Scientist: The target is a thioredoxin domain-containing protein from Hymenobacter, or possibly one domain of it. Its sequence is: MRILDTHDEVLRRLTHERQKVFAKFTSDNCPTCEQLTKPFIRLSDDPAFENILFVRLNSEENPVAKQMMQEKVAPFFVSYCQGQLLECDTLFTEEEVKNMILRLRHYMPKAS

The starting minibinder is: NRLKESVREEIETAKEMHENGIISAKSFFHTAFAKFMEAAALVEMTPEQEKIKERIIAIYKEAVFSEDPEEFRRAAEEILSLTEEFLRLVN

Predicted complex (target, then binder):
Amino acid sequence: MRILDTHDEVLRRLTHERQKVFAKFTSDNCPTCEQLTKPFIRLSDDPAFENILFVRLNSEENPVAKQMMQEKVAPFFVSYCQGQLLECDTLFTEEEVKNMILRLRHYMPKAS
Amino acid sequence: NRLKESVREEIETAKEMHENGIISAKSFFHTAFAKFMEAAALVEMTPEQEKIKERIIAIYKEAVFSEDPEEFRRAAEEILSLTEEFLRLVN
């Protein structure tokens, strides 16, 4: 399994240490989070995404993640490149999640 | 300063991605809000900046459950416009 279950503090550090990070924020009592658990694992193991660090945070235990979600129902997904948040959204299907990961993979960061 | 320059570059990236069809209007909306909140967390706000933050949160809450891409796009553009005003007030 290539998913790191982590916390706000570690996520902040990792987004600056790794070129590309894809994060899933979950909450308790979240049927869609459960529905997407296996797809998220499969996508994290896909060789096409080997240069992306996959992380997962429980928003109930992580105030910064919870604040980013605001009024949203989990799961909430965020992509980062070189510390920059590129996009975030609530996503409900494996196809939506895969497409967001593909956009992150194809993003070409600017030099400097 | 570096904060203003960095946030403006990130805003332009988000706008470009949406204009080129790379991200949806809904994703653009959530991204715009997230970028404002990240910038605001780094600033000790004046009363005027706090008022801008309140307006942005109100826009977000009004649009967050929309099913209309145009509503998401308009809300995102308004949030980004207010973010620019917020940044102008940073010394």
């Amino acid at each position: 399994m290539r998913i790191l279950d982590t916390h706000d503090e570690v996520l902040r550090r990792l987004t600056h240490e790794r070129q590309k990070v894809f994060a899933k924020f979950t909450s308790d009592n979240c049927p869609t989070c459960e529905q997407l658990t296996k797809p998220f694992i499969r996508l994290s193991d896909d060789p096409a995404f080997e240069n992306i660090l996959f992380v997962r945070l429980n928003s109930e235990e992580n105030p910064v993640a919870k604040q980013m979600m605001q009024e949203k129902v989990a799961p909430f997904f965020v992509s980062y490149c070189q510390g920059q948040l590129l996009e975030c959204d609530t996503l409900f299907t494996e196809e939506e999640v895969k497409n967001m990961i593909l956009r992150l993979r194809h993003y070409m960061p600017k030099a400097s | 300063n570096r904060l203003k320059e960095s946030v403006r570059e990130e805003i332009e990236t988000a706008k470009e991605m949406h204009e080129n069809g790379i991200i949806s209007a809904k994703s653009f909306f959530h991204t715009a809000f997230a970028k404002f909140m990240e910038a605001a967390a780094l600033v000790e706000m004046t009363p005027e900046q706090e008022k801008i933050k309140e307006r942005i949160i109100a826009i977000y809450k009004e649009a967050v459950f929309s099913e209309d891409p145009e509503e998401f796009r308009r809300a995102a553009e308004e949030i980004l416009s207010l973010t620019e005003e917020f940044l102008r007030l940073v010394n």

Where is the site?

Colleague: It spans a target helix, around Pro63 to Glu71, and a strand, Gln84 to Asp89. All structures and binding effects here are computed, so they may be mistaken.

Scientist: The first trial combines Ser27Met and His30Trp in the binder's second helix. Ser27 hydrogen-bonds to target Glu87, and His30 rests against target Lys72, Cys88 and Asp89. Is the target held more firmly?

Colleague: Much less firmly, by prediction, with no reliable pose. Both replacements are bulkier and may crowd the strand, but neither is tested alone.

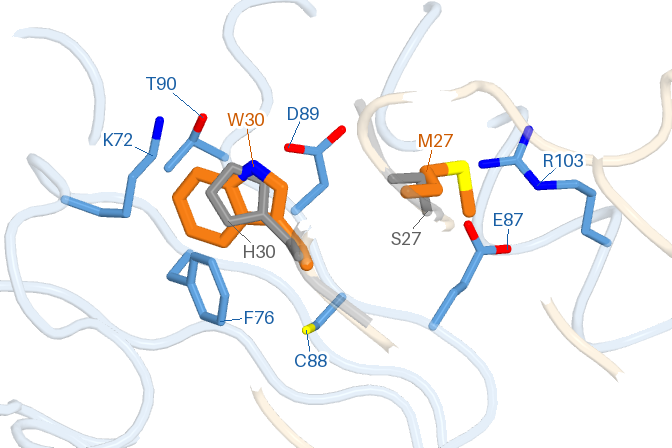
Ser27Met and His30Trp overlaid on the earlier pose near target Glu87, Cys88 and Asp89, with old side chains gray, new ones orange and target residues blue. These views use one predicted model apiece and draw its polar contacts as dashes; the text counts only contacts that most of the models share.

Scientist: Binder Glu10, in the first helix, contacts target Gln84, and loop residue Phe65 grazes target Glu71. With Glu10Gln and Phe65Lys, is the complex more or less stable?

Colleague: Less stable, the prediction says, and its arrangement is uncertain. Both changes make the binder more positive, but either could be responsible.

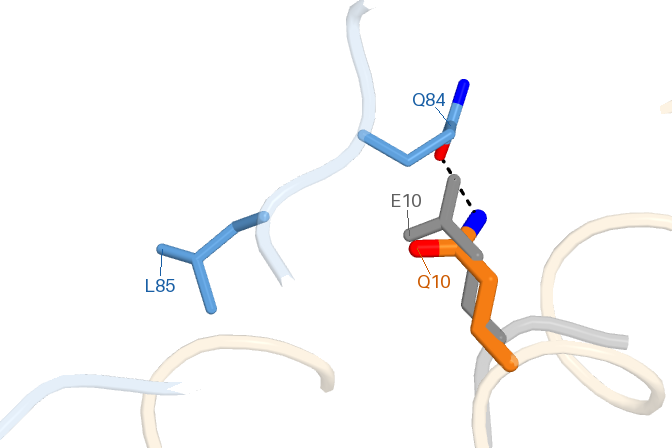
Glu10Gln beside target Gln84 and Leu85.

Scientist: Binder Ile22, in a loop, lies against target Arg103, and Phe33, in the second helix, against target Gln70. What is expected of Ile22Lys with Phe33Trp?

Colleague: Probably much diminished binding, with no dependable pose. Lysine could repel Arg103, or tryptophan could be too large.

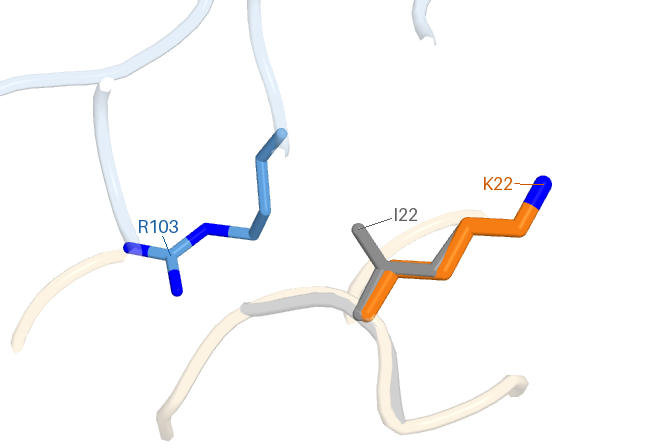
Ile22Lys overlaid on the earlier pose near target Arg103.

Scientist: Next in that loop, binder Ile23 leans on target Glu87. Does Ile23Asp push affinity up or down?

Colleague: Sharply down in the prediction, and no convincing complex forms. Aspartate likely trades hydrophobic contact for repulsion from Glu87.

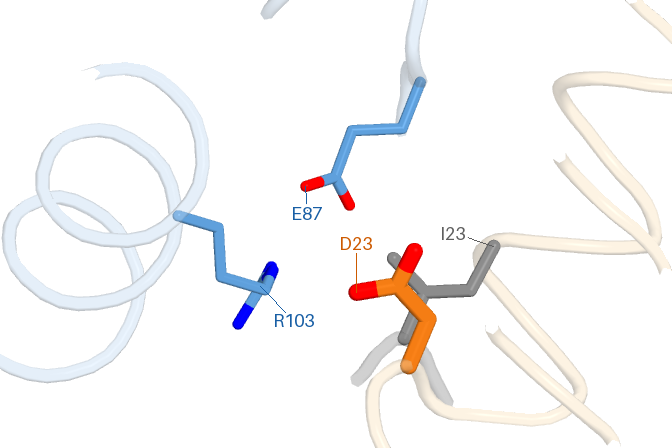
Ile23Asp overlaid on the earlier pose near target Glu87 and Arg103.

Scientist: Binder Ser27 touches target Asp89 besides bonding to Glu87. Does Ser27Ala help, hurt or do nothing?

Colleague: It is predicted to help, and becomes the baseline. Alanine fits against both target residues, which suggests a small, snug side chain matters more here than the hydrogen bond.

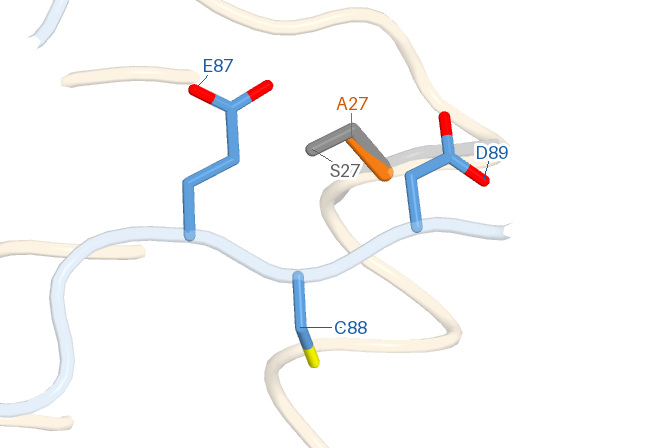
Ser27Ala beside target Glu87, Cys88 and Asp89.

Scientist: In the starting design, binder Glu10 meets target Gln84, and Phe33 meets target Gln70. Is Glu10His with Phe33Trp positive, negative or null for affinity?

Colleague: Strongly negative, most likely, without a trustworthy pose. Trp33 has now appeared in two large setbacks, making its bulk suspect, though it never appears alone.

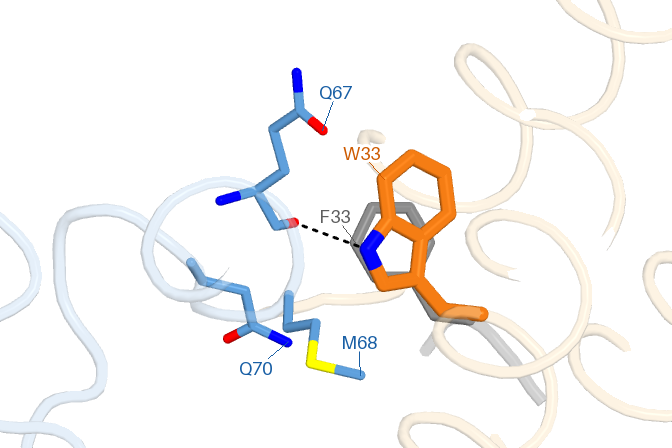
Phe33Trp near target Gln67, Met68 and Gln70.

Scientist: Binder Phe65 now rests on target Lys72. Does Phe65His give a firmer hold than the baseline?

Colleague: Yes, firmer as modelled, and it is kept. Histidine hydrogen-bonds to the backbone of target Glu71, which phenylalanine's ring cannot do. Binder Phe33 also shifts from target Gln70 to Gln67, so the benefit may partly reflect resettling.

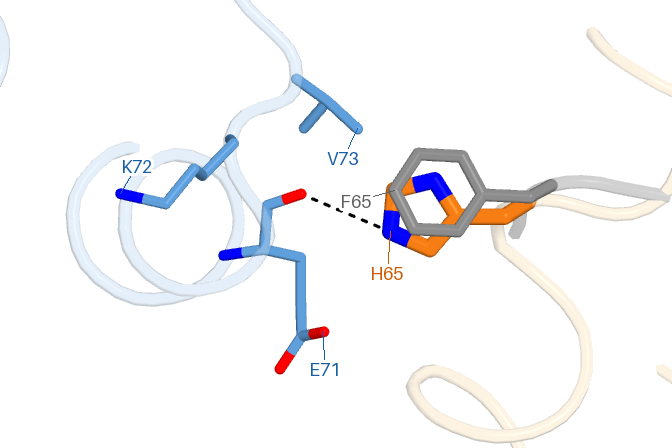
Phe65His beside target Glu71, Lys72 and Val73.

Scientist: In the binder's second helix, His30 contacts target Met68, Cys88 and Asp89, while Lys35 hydrogen-bonds to the backbone of target Leu85. What do His30Asn and Lys35Ile do to stability?

Colleague: The computed complex is more stable, so both carry forward. Asn30 hydrogen-bonds to Asp89, while Ile35 only brushes Leu85, whose backbone now bonds to binder Glu10. Those new bonds may help, but the credit can't be divided.

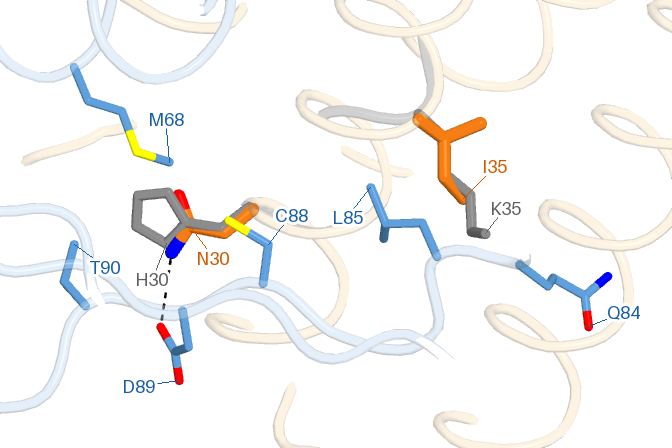
His30Asn and Lys35Ile near target Met68, Leu85, Cys88 and Asp89.

Scientist: Binder Arg2, near the chain's start, has no lasting target contact, and His65 bonds to target Glu71. What should Arg2Pro with His65Asn do?

Colleague: Probably leave binding unchanged, so the baseline stays. Pro2 finds no steady partner, and Asn65 just skims target Glu71 and Lys72. The histidine's bond may therefore be dispensable, or offset by shifts elsewhere.

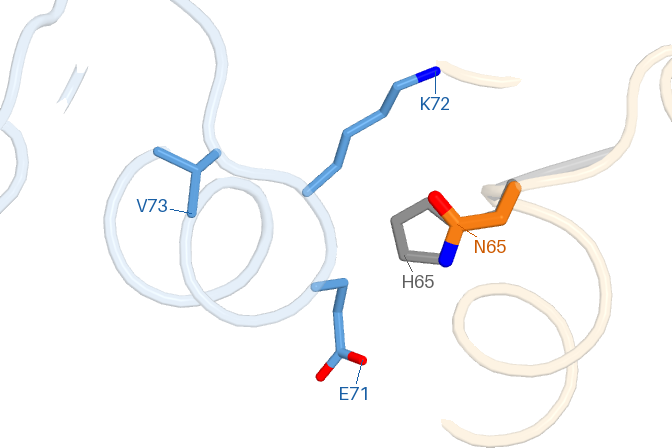
His65Asn near target Glu71, Lys72 and Val73.

Scientist: Binder Ser24, in a loop, scarcely reaches target Asp89. Ala34, in the second helix, nestles among target Val64, Leu85 and Cys88. Which way do Ser24Leu and Ala34Gln move affinity?

Colleague: Far down, according to the prediction, with no credible pose. A longer, polar glutamine plausibly fits that hydrophobic spot badly, though Leu24 may contribute.

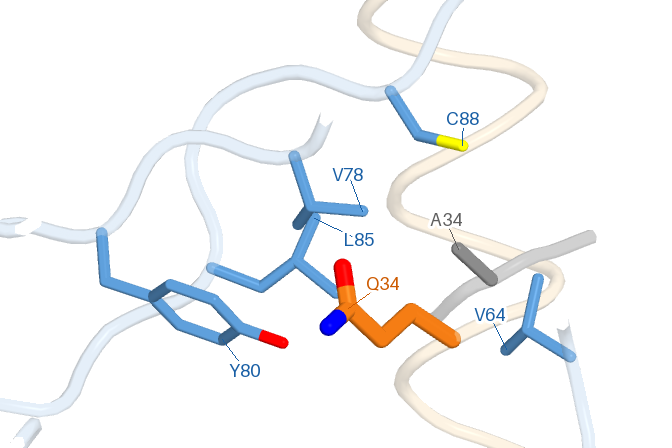
Ala34Gln overlaid on the earlier pose near target Val64, Leu85 and Cys88.

Scientist: Binder Thr13, in the first helix, touches target Tyr107. How do you rate Thr13Arg?

Colleague: Neutral in the prediction, and not kept. Arginine hydrogen-bonds to target Gln84 and Tyr107 and reaches Leu86, but binder Glu16 loses its salt bridge to target Lys110. The effects may cancel.

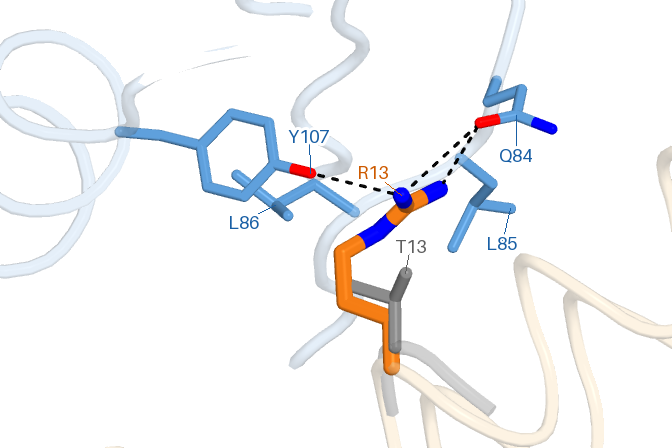
Thr13Arg among target Gln84, Leu86 and Tyr107.

Scientist: Binder Glu9, in the same helix, hardly meets target Gln84, while Asn30 bonds to target Asp89. Is Glu9Phe with Asn30Asp positive, negative or null?

Colleague: Very negative, most likely. Phe9 contacts target Gln84 and Lys110. Asp30 gains a salt bridge to target Lys72 but sits near the like-charged Asp89, and binder Lys26 loses its bonds to target Thr90. Repulsion is a plausible cause, though Phe9 isn't cleared.

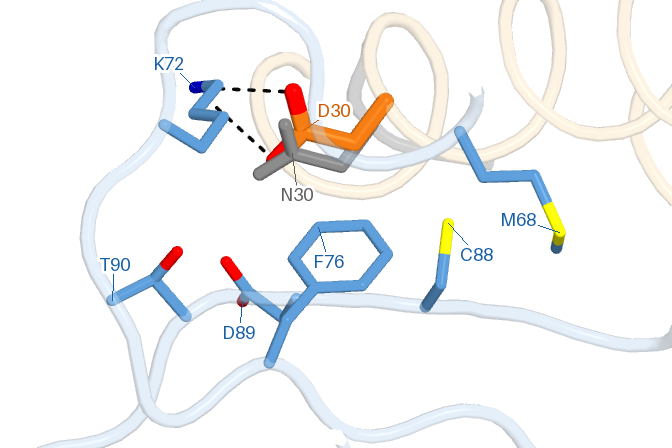
Asn30Asp near target Lys72, Cys88, Asp89 and Thr90.

Scientist: Binder Asn30 also touches target Cys88, and Tyr60, in the third helix, lies against target Gln67, Met68 and Glu71. Do Asn30Phe and Tyr60Phe tighten the hold?

Colleague: Yes, the predicted hold is firmer, making this the baseline. Phe30 spans target Met68, Cys88, Asp89 and Thr90, while Phe60 keeps Gln67 and Met68. Covering the methionine with nonpolar rings may outweigh asparagine's lost hydrogen bond, though neither change is isolated.

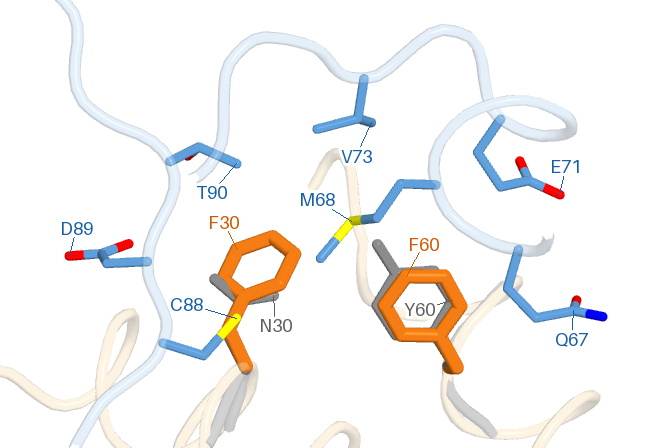
Asn30Phe and Tyr60Phe around target Gln67, Met68, Cys88 and Asp89.

Scientist: Binder Glu9 grazes target Gln84, and Leu42, in the second helix, grazes target Arg12. Would Glu9Pro with Leu42Phe alter stability?

Colleague: It is modelled as about equally stable, so neither stays. Both contacts remain marginal, suggesting these positions contribute little.

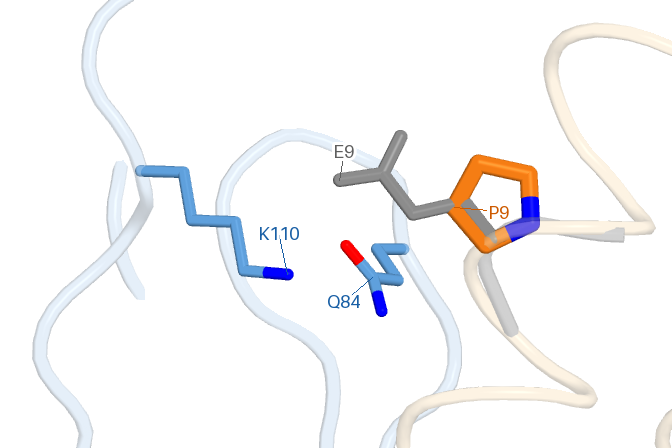
Glu9Pro near target Gln84 and Lys110.

Scientist: Binder Ile57, in the third helix, rests on target Gln67. What is expected of Ile57Thr?

Colleague: Probably unchanged binding, and the baseline stands. The shorter threonine nearly loses Gln67, while binder Phe60 picks up target Glu71, perhaps compensating.

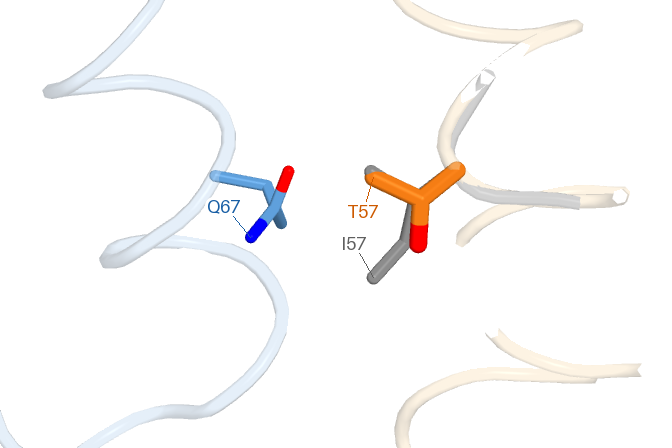
Ile57Thr beside target Gln67.

Scientist: Binder Ala41, in the second helix, touches target Pro63. Does Ala41Leu raise or lower affinity?

Colleague: Neither, the prediction suggests, so it is dropped. Leucine keeps Pro63 and reaches target Arg12, but that contact apparently adds little.

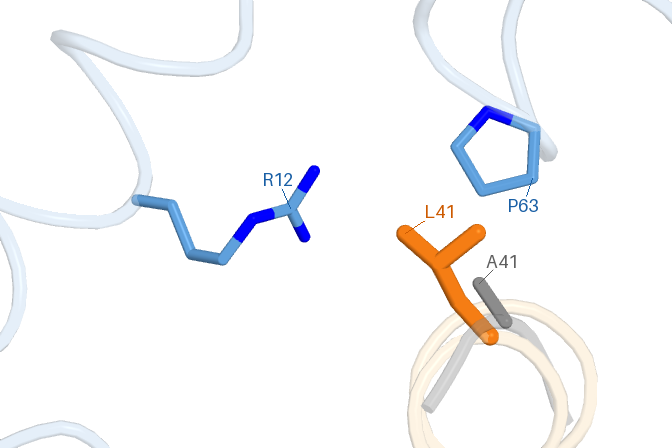
Ala41Leu beside target Arg12 and Pro63.

Scientist: Which design is best overall?

Colleague: The one carrying Ser27Ala, His30Phe, Lys35Ile, Tyr60Phe and Phe65His. It is predicted to bind far better than the start, with a confidently modelled interface. Its sequence is: NRLKESVREEIETAKEMHENGIISAKAFFFTAFAIFMEAAALVEMTPEQEKIKERIIAIFKEAVHSEDPEEFRRAAEEILSLTEEFLRLVN

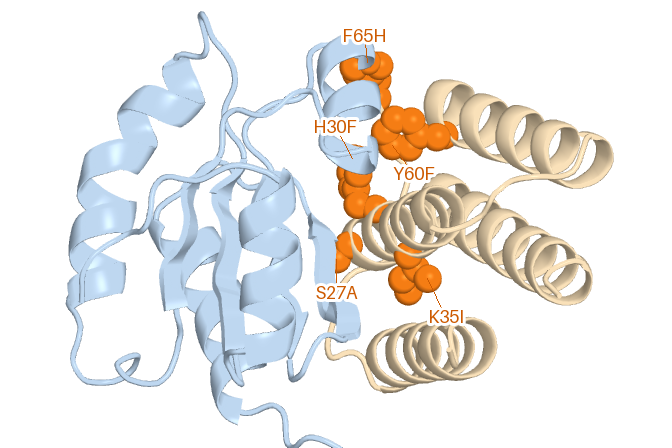
The final complex, with the target pale blue, the binder pale orange and side chains that differ from the start as orange spheres.

Scientist: What does this target want from a binder?

Colleague: The predictions favor a second helix fitted closely to the target's strand, with small side chains at binder positions 27 and 34 and hydrophobic Ile23 against target Glu87. Binder Lys26 pairs with target Asp89 and bonds to Thr90, while Thr31 and Glu10 bond to the strand's backbone. Phenylalanines at binder positions 30, 33 and 60 cover target Gln67 and Met68, and polar histidine or asparagine suits position 65.

They disfavor acidic side chains facing target Glu87 or Asp89. With less certainty, since those changes come in pairs, they also disfavor bulk at binder positions 27 and 34, tryptophan at 30 or 33, and lysine facing target Arg103. Extra contacts at the rim bring no predicted gain.